Target: DinB family protein, from Cytophagia (possibly one domain of it): MTQPELVIFLQQKCNGVSETLLHVSETMFWHKPTPEAWSIAENVQHLVQSALPVVRLLNAQRQVLLERFGKTTAPSRSYEEVVLAYKTVLATGVKASGNFLPQIAEEADQKSLNNTFEQTNAALVESTSKWSEAELNEYIIPHPVLGSLTVREMLYFTAYHNQHHHEKIMFLSKLQF
Starting binder, a minibinder of 63 residues: MTIEEMLEYVRENAKNPYERMQYYSRFVQEYFKGNAELFQEFAEEFFKRFFGFDFDFFFFFLE

Predicted structure:
Amino acid sequence: MTQPELVIFLQQKCNGVSETLLHVSETMFWHKPTPEAWSIAENVQHLVQSALPVVRLLNAQRQVLLERFGKTTAPSRSYEEVVLAYKTVLATGVKASGNFLPQIAEEADQKSLNNTFEQTNAALVESTSKWSEAELNEYIIPHPVLGSLTVREMLYFTAYHNQHHHEKIMFLSKLQF
Amino acid sequence: MTIEEMLEYVRENAKNPYERMQYYSRFVQEYFKGNAELFQEFAEEFFKRFFGFDFDFFFFFLE
């Protein structure tokens, strides 16, 4: 996928989530199917918490990224290859725990969470648009599950991660309780 | 191998951040398959030691 196509793709994945959230009632937004399962609200918060570090790194100086993480000459994997790698890890049963769980402020409401999600995604898309084709393949960001990713691969992962949680949000939005 | 032995192995043998991640990925594949709690403990210690404490929130995308 080219850099302009990636920018559009990211926007489409984020817009899909926002579109679904427009039809979610307040009761449905906060409902947890079991004490262990995430609500729609928690899925939204998790997406925000996952995207903000990517936005920060996309806006860091390239020299800082180079010094912290290095560069690669290996070609970026395709979107489909990154998705397969992620699904393979999920199949091992690795789960979020402890400090990696969504943390929602006590005073948060549906409107404020949805606005934060939209602002975070706008920043993600805008920041991505400033990266060249060469930079997307040369700079790397370490991922604790997927290992070293090129910035292109990290953005492929971020797009799929939005889709993955979008599917959970859609499922939750259809529950009868 | 213990988590401390793995971390010490990485410290002794990786020459740059890219090599750190190569050893990290090998250890994850070899020792933590199917054990999410031990994997998370290793990941937290690894990223704290080699990349700084603030990375814990950046790299967590698991369900």

Every structure and every change in binding described here is computed, by a model that judges predicted interfaces; nothing is measured, and whether any of these designs really binds is unknown.

Step 1 takes the starting design as the baseline and makes four edits: M to F at position 21 on helix 2, A to V at position 36 and F to Y at position 39 on helix 3, and L to Y at position 62 on helix 4. In the baseline, M21 rests against the target's P142 and G147, A36 only grazes G93, V94 and K95, F39 covers V94 and V145, and L62 lies on V94, K95 and V145. Predicted affinity is lower with the edits, so the baseline stays. The variant's modelled placement is too uncertain to read new contacts from. One likely reason is that both tyrosines bring a polar hydroxyl to places where the target offers greasy V94 and V145.

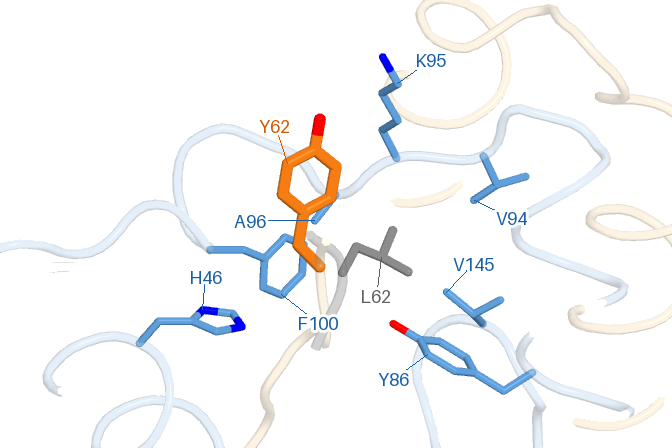
Close-up of L to Y at position 62, with the old side chain gray, the new one orange and the target's residues, among them V94, K95 and V145, in blue. Each close-up shows one of several predicted models, with close polar atoms joined by dashes; the text follows the consensus of the predictions, so the two can differ.

Step 2 repeats F to Y at position 39 and adds F to W at position 47 on helix 3 and F to L at position 55 on helix 4. F47 sits against the target's P142 and P144, and F55 against its F69. The variant scores below the baseline in predicted affinity, and none of the edits is kept. Again the modelled placement is unreliable, and the old contacts alone don't show which edit costs most.

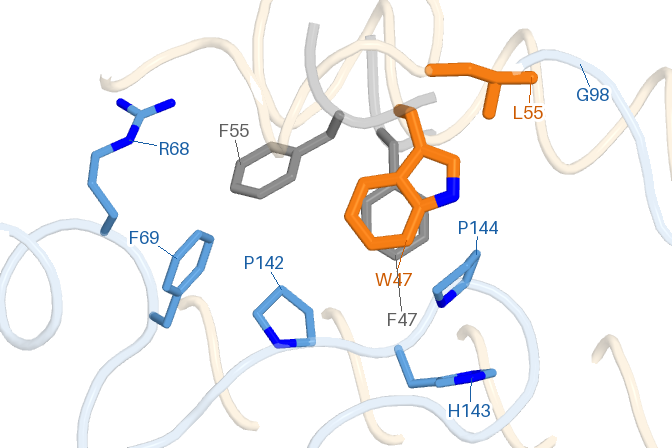
Close-up of F to W at position 47 and F to L at position 55, with the target's F69, P142 and P144.

Step 3 makes A to N at position 36, Q to L at position 40 on helix 3, F to L at position 61 on helix 4, and E to D at position 63 in the final loop. Q40 hydrogen-bonds to the target's S97 and lies on F100. F61 touches H143, F157 and H161, while its backbone hydrogen-bonds to Y86. E63 forms a salt bridge with K168. Predicted affinity rises, and all four edits enter the baseline. N36 now hydrogen-bonds to the backbone of K95, L40 has only light contact with K95 and S97, and L61 settles on S50, H143 and P144. D63 keeps the salt bridge and adds hydrogen bonds to H164 and H165. The added polar contacts at 36 and 63 probably help, though the four edits can't be separated.

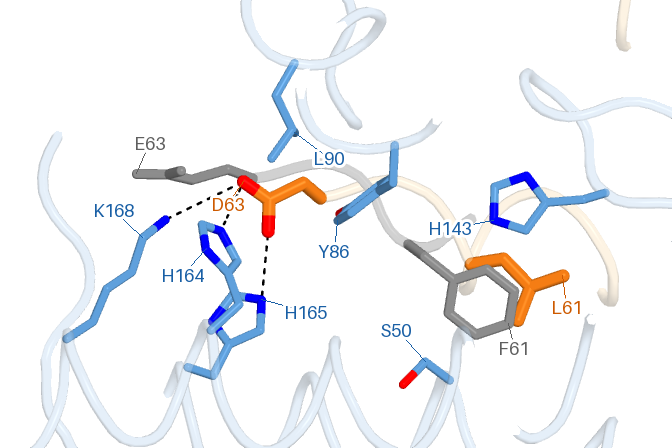
Close-up of E to D at position 63 and F to L at position 61, with the target's S50, H143, H164, H165 and K168.

Step 4 pairs L to K at position 62 with D to N at position 63. L62 now covers the target's K95, A96, P144 and V145; D63 holds the salt bridge with K168 and the histidine hydrogen bonds. Predicted affinity falls, and the baseline is unchanged. The whole binder shifts in the model. K62 merely brushes Y86, A96 and H164, and N63 has only slight contact with W38, A96 and K168. Asparagine carries no charge, so it can't replace aspartate's salt bridge, which may explain part of the loss.

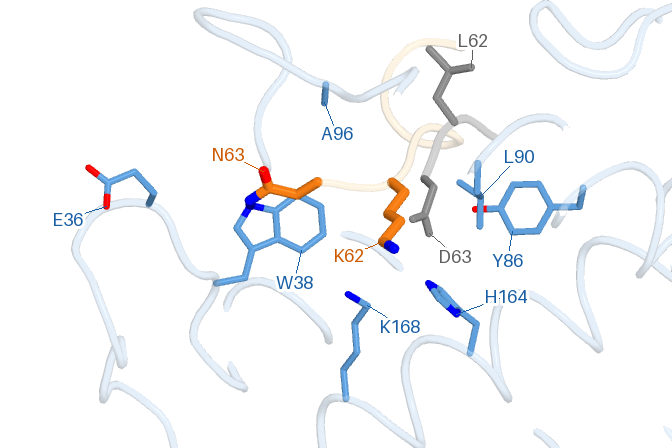
Close-up of D to N at position 63 and L to K at position 62, the old binder laid onto the new pose, with the target's W38, A96, H164 and K168.

Step 5 makes F to V at position 51 on helix 3, L to S at position 61 and L to E at position 62. F51 lies against the target's F69, L61 against S50, H143 and P144, and L62 against K95, A96, P144 and V145. The variant scores far below the baseline in predicted affinity, which stands. The pose shifts once more: V51 touches F69 and P142, S61 hydrogen-bonds to H164, and E62 meets W38 and K95. The new polar contacts probably don't repay the greasy surface given up at 61 and 62.

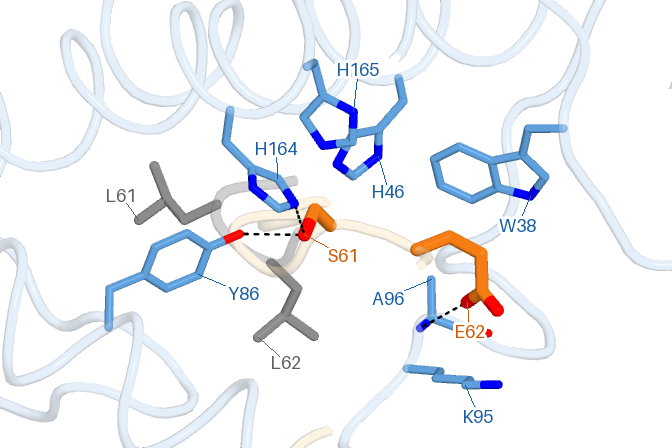
Close-up of L to S at position 61 and L to E at position 62, the old binder laid onto the new pose, with the target's W38, K95, A96 and H164.

Step 6 makes F to S at position 51, F to Y at position 53 in the loop before helix 4, and F to V at position 59 on helix 4. F51 sits on the target's F69, F53 has no steady contact, and F59 covers F100 and P144. Predicted affinity is far lower, and the baseline holds. The model gives no dependable placement for the variant. Serine is small and polar, so it likely makes a poor partner for F69.

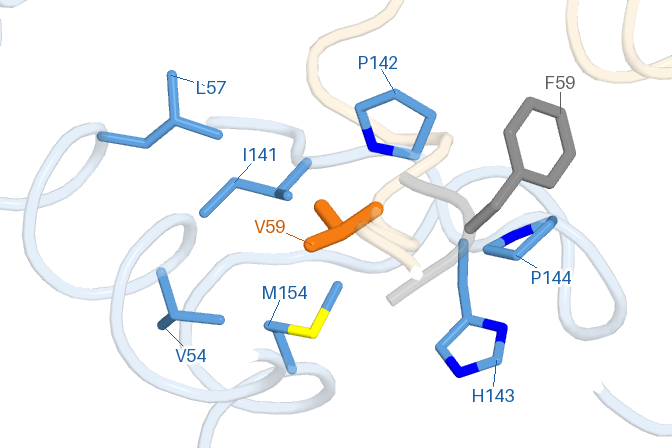
Close-up of F to V at position 59, the variant laid onto the earlier design's pose, with the target's P142, H143 and P144.

Step 7 makes P to A at position 17 on helix 2, F to E at position 39, D to Q at position 54 in the loop, and F to Y at position 57 on helix 4. P17 rests on the target's R68 and F69, F39 on V94 and V145, and F57 on P53; D54 has no steady contact. Predicted affinity falls a long way, and nothing is carried forward. No new contacts can be read with confidence, but a negative charge at 39, facing two valines, is a likely contributor.

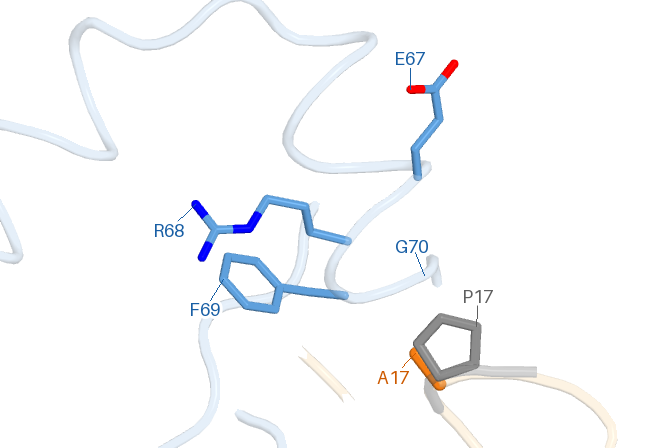
Close-up of P to A at position 17, the variant laid onto the earlier design's pose, with the target's R68 and F69.

Step 8 makes F to L at position 57, F to W at position 59 and L to Y at position 61. Their baseline contacts are the target's P53 for F57, F100 and P144 for F59, and S50, H143 and P144 for L61. The variant's predicted affinity scores below the baseline, which remains. In a shifted pose, L57 just reaches P144, W59 moves to Q49, S50 and L101, and Y61 keeps only H143. Tryptophan may be too large for the spot F59 fills.

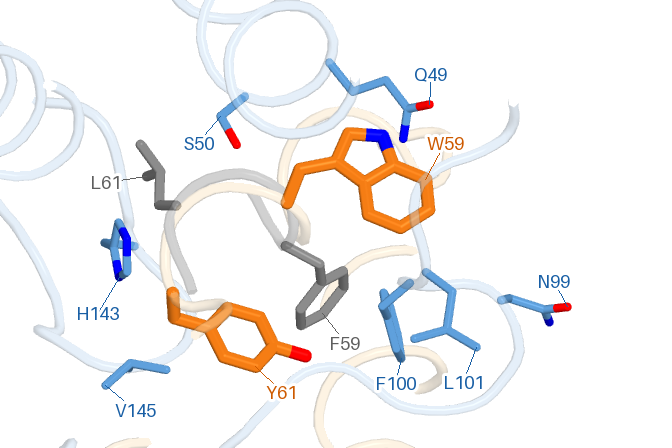
Close-up of L to Y at position 61 and F to W at position 59, the old binder laid onto the new pose, with the target's Q49, S50, L101 and H143.

Step 9 makes S to V at position 25 on helix 2, F to L at position 59 and D to E at position 63. S25 only skims the target's G147, F59 covers F100 and P144, and D63 bonds with H164, H165 and K168. Predicted affinity is higher, and the three edits join the baseline. V25 still makes slight contact with G147, L59 keeps both of its partners, and E63 retains the salt bridge and histidine bonds while also touching K95. The likely common thread is that leucine stays greasy and glutamate stays negative.

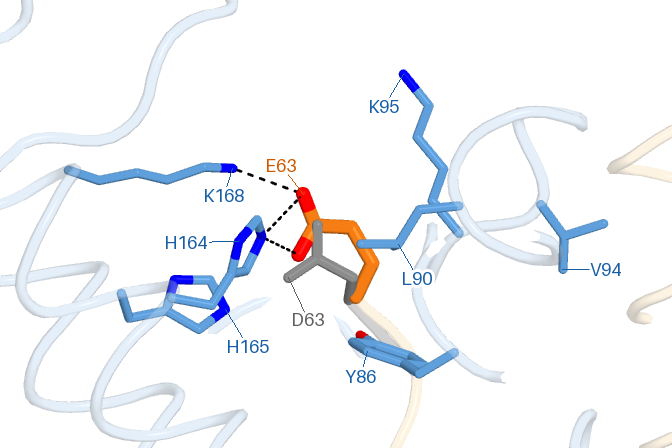
Close-up of D to E at position 63, with the target's L90, K95, H164, H165 and K168.

Step 10 makes K to I at position 33 in the loop between helices 2 and 3, F to Y at position 57, and E to D at position 63. K33 has no steady partner, F57 lies on the target's P53 and L57, and E63 has the contacts just described. The variant scores above the baseline in predicted affinity and replaces it. I33 now rests on T92. Y57 touches P53 and R56 and hydrogen-bonds to R56. D63 touches K95, and its backbone hydrogen-bonds to H161 and H165. Tyrosine probably suits position 57 because it adds a polar group while keeping an aromatic ring, although the same edit was part of the losing set in step 7.

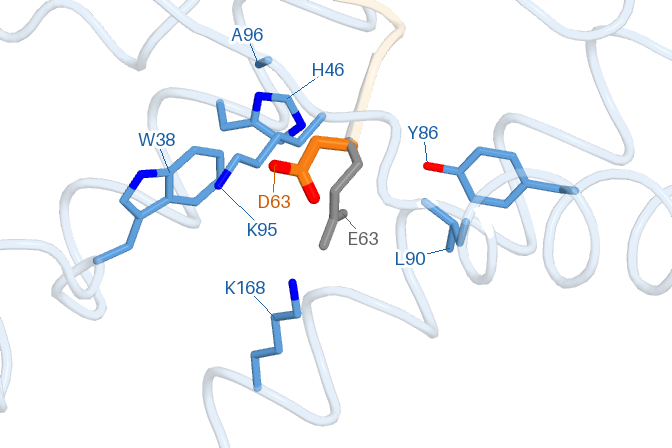
Close-up of E to D at position 63, with the target's L90, K95 and K168.

Step 11 makes F to L at position 53 and F to P at position 60 on helix 4. F53 still lacks a steady contact, while F60 lies on the target's Q49 and F100. Predicted affinity rises, and both edits are kept. L53 now meets F69, and P60 meets Q49 and S50. Elsewhere, Y57 gains a hydrogen bond to the backbone of P142. The greasy contact between L53 and F69, where there was none, is a plausible part of the gain.

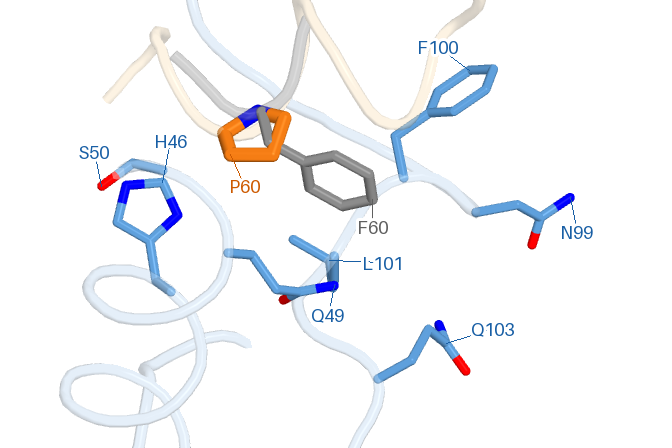
Close-up of F to P at position 60, with the target's Q49, S50 and F100.

Step 12 makes P to A at position 17, Y to S at position 24 on helix 2, and L to W at position 61. P17 touches the target's R68, F69 and G70. Y24 lies on P144 and hydrogen-bonds to its backbone. L61 covers H143 and P144, with a backbone hydrogen bond to H143. Predicted affinity is far lower, so the baseline stays. The variant's placement is too unsure to interpret, but serine is much smaller than tyrosine and probably leaves P144 poorly covered.

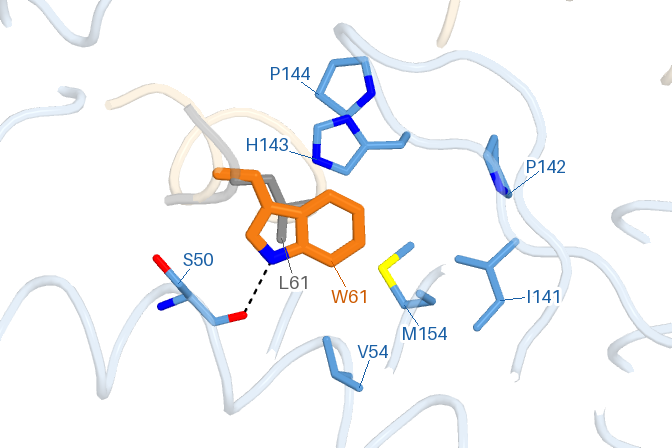
Close-up of L to W at position 61, with the target's S50, H143 and P144.

Step 13 makes P to G at position 17, F to H at position 39 and D to N at position 63. P17 and F39 have their usual partners, and D63 again pairs with the target's K168 and hydrogen-bonds to H164. The variant falls far below the baseline in predicted affinity and is dropped. G17 only skims R68 and F69. H39 touches V145 and hydrogen-bonds to the backbone of P144. N63 touches K95 and has backbone hydrogen bonds to H46, H161 and H165, but no salt bridge. Glycine has no side chain to cover F69, which may be one cost among several.

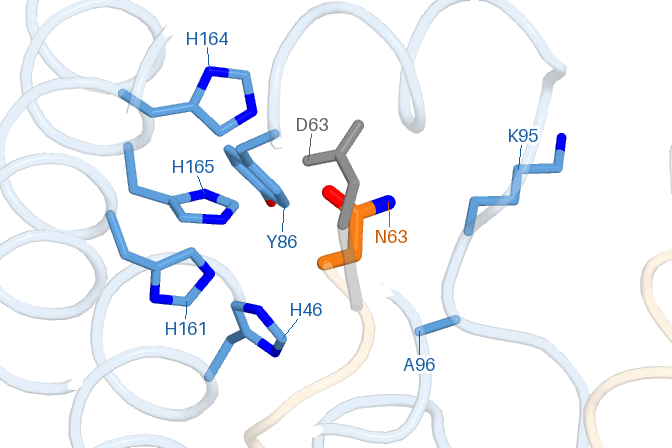
Close-up of D to N at position 63, with the target's H46, K95, H161 and H165.

Step 14 makes F to P at position 55 and F to W at position 58, both on helix 4. F55 lies on the target's F100, and F58 on P144. Predicted affinity is higher, and both edits become part of the baseline. P55 has no steady contact, while W58 stays on P144. Nearby, Y57 reaches the target's L57, and the backbone of L62 now hydrogen-bonds to Y86. Tryptophan's larger aromatic surface probably suits P144, and the contact lost at 55 seems affordable.

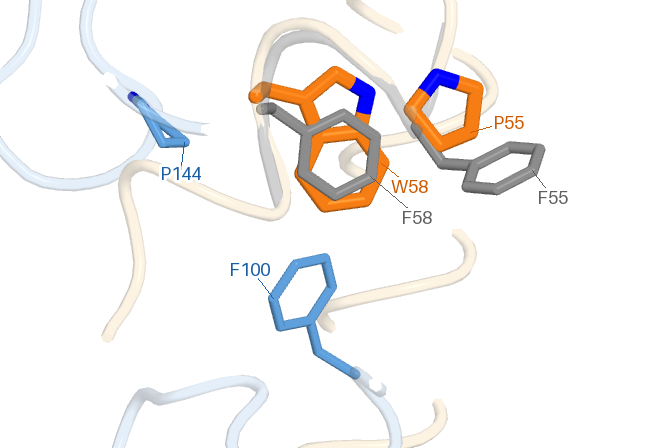
Close-up of F to W at position 58 and F to P at position 55, with the target's F100 and P144.

Step 15 makes P to A at position 17, D to E at position 56 on helix 4, and L to A at position 59. P17 touches the target's R68, F69 and G70, D56 grazes Q49 and P53, and L59 covers A96 and F100. Predicted affinity is about level with the baseline, which is retained. A17 keeps only F69, A59 keeps only F100, and E56 forms a salt bridge with the target's R56. That new charge pair may offset the surface lost at the two alanines.

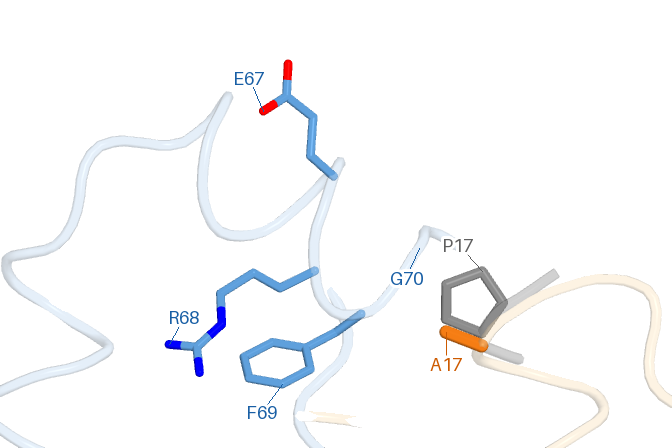
Close-up of P to A at position 17, with the target's R68, F69 and G70.

Step 16 makes Y to E at position 18 on helix 2, F to Y at position 51, W to F at position 58 and L to K at position 59. Y18 lies on the target's T72, I140 and S148, F51 on F69 with a backbone hydrogen bond to R68, W58 on P144, and L59 on A96 and F100. Predicted affinity is far lower, and the baseline stands. E18 keeps only I140 and K59 only F100, while Y51 and F58 hold their old contacts. Charges at 18 and 59, beside greasy neighbours, are the likelier trouble.

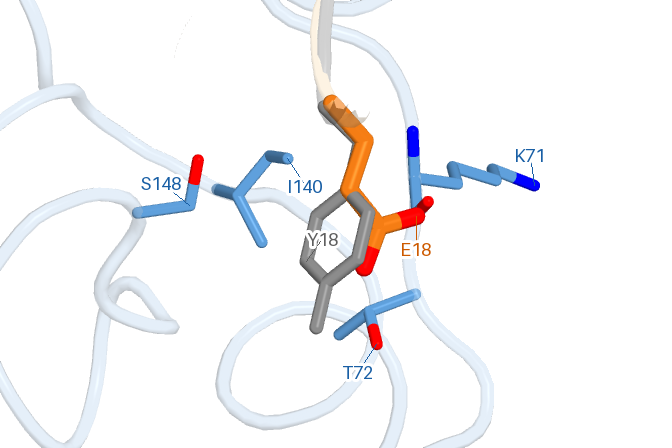
Close-up of Y to E at position 18, with the target's T72, I140 and S148.

The best design overall is the baseline set in step 14, and its predicted affinity is far higher than the starting design's.
Final binder: MTIEEMLEYVRENAKNPYERMQYYVRFVQEYFIGNNELFLEFAEEFFKRFFGLDPDYWLPLLD

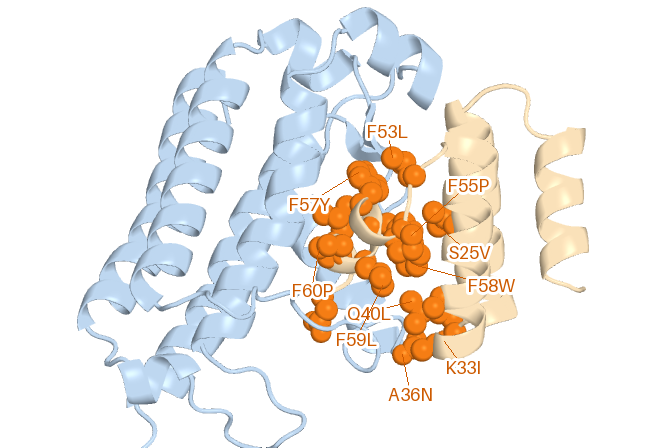
The whole final complex, with the target in pale blue, the binder in pale orange, and the side chains that differ from the start as orange spheres.

What the predictions favor is a mostly greasy, aromatic-rich face with a few well-placed polar contacts. Against the target's F69, they favor F51 and L53, with P17 beside them; V, S and Y at position 51 all appear in losing sets, whereas A at position 17 appears in both losing and level ones. Along P142, P144 and V145, the model keeps M21, Y24, F39, F47 and W58. Position 39 looks strict, since Y, E and H each come with a loss.

Near A96 and F100, position 59 seems to want a greasy side chain of moderate size: L sits in an improved set and A in a level one, while W, V and K sit in losing ones. Leucine is also favored at 61 and 62, where every polar, charged or larger aromatic replacement tried on it accompanies a fall.

Polar groups look useful where they find a partner, as N36 does with the backbone of K95 and Y57 with that of P142. At position 63 an acid is favored: D and E both occur in improved sets, and N only in losing ones. The reason is less sure, because D63 in the final model contacts the target through backbone hydrogen bonds to H46, H161 and H165.

The thing to avoid is a charge on the greasy positions 18, 39, 59 and 62, or a small polar residue at 24, 51 or 61. All of this keeps some doubt, since the edits always came in groups and no position was tested alone.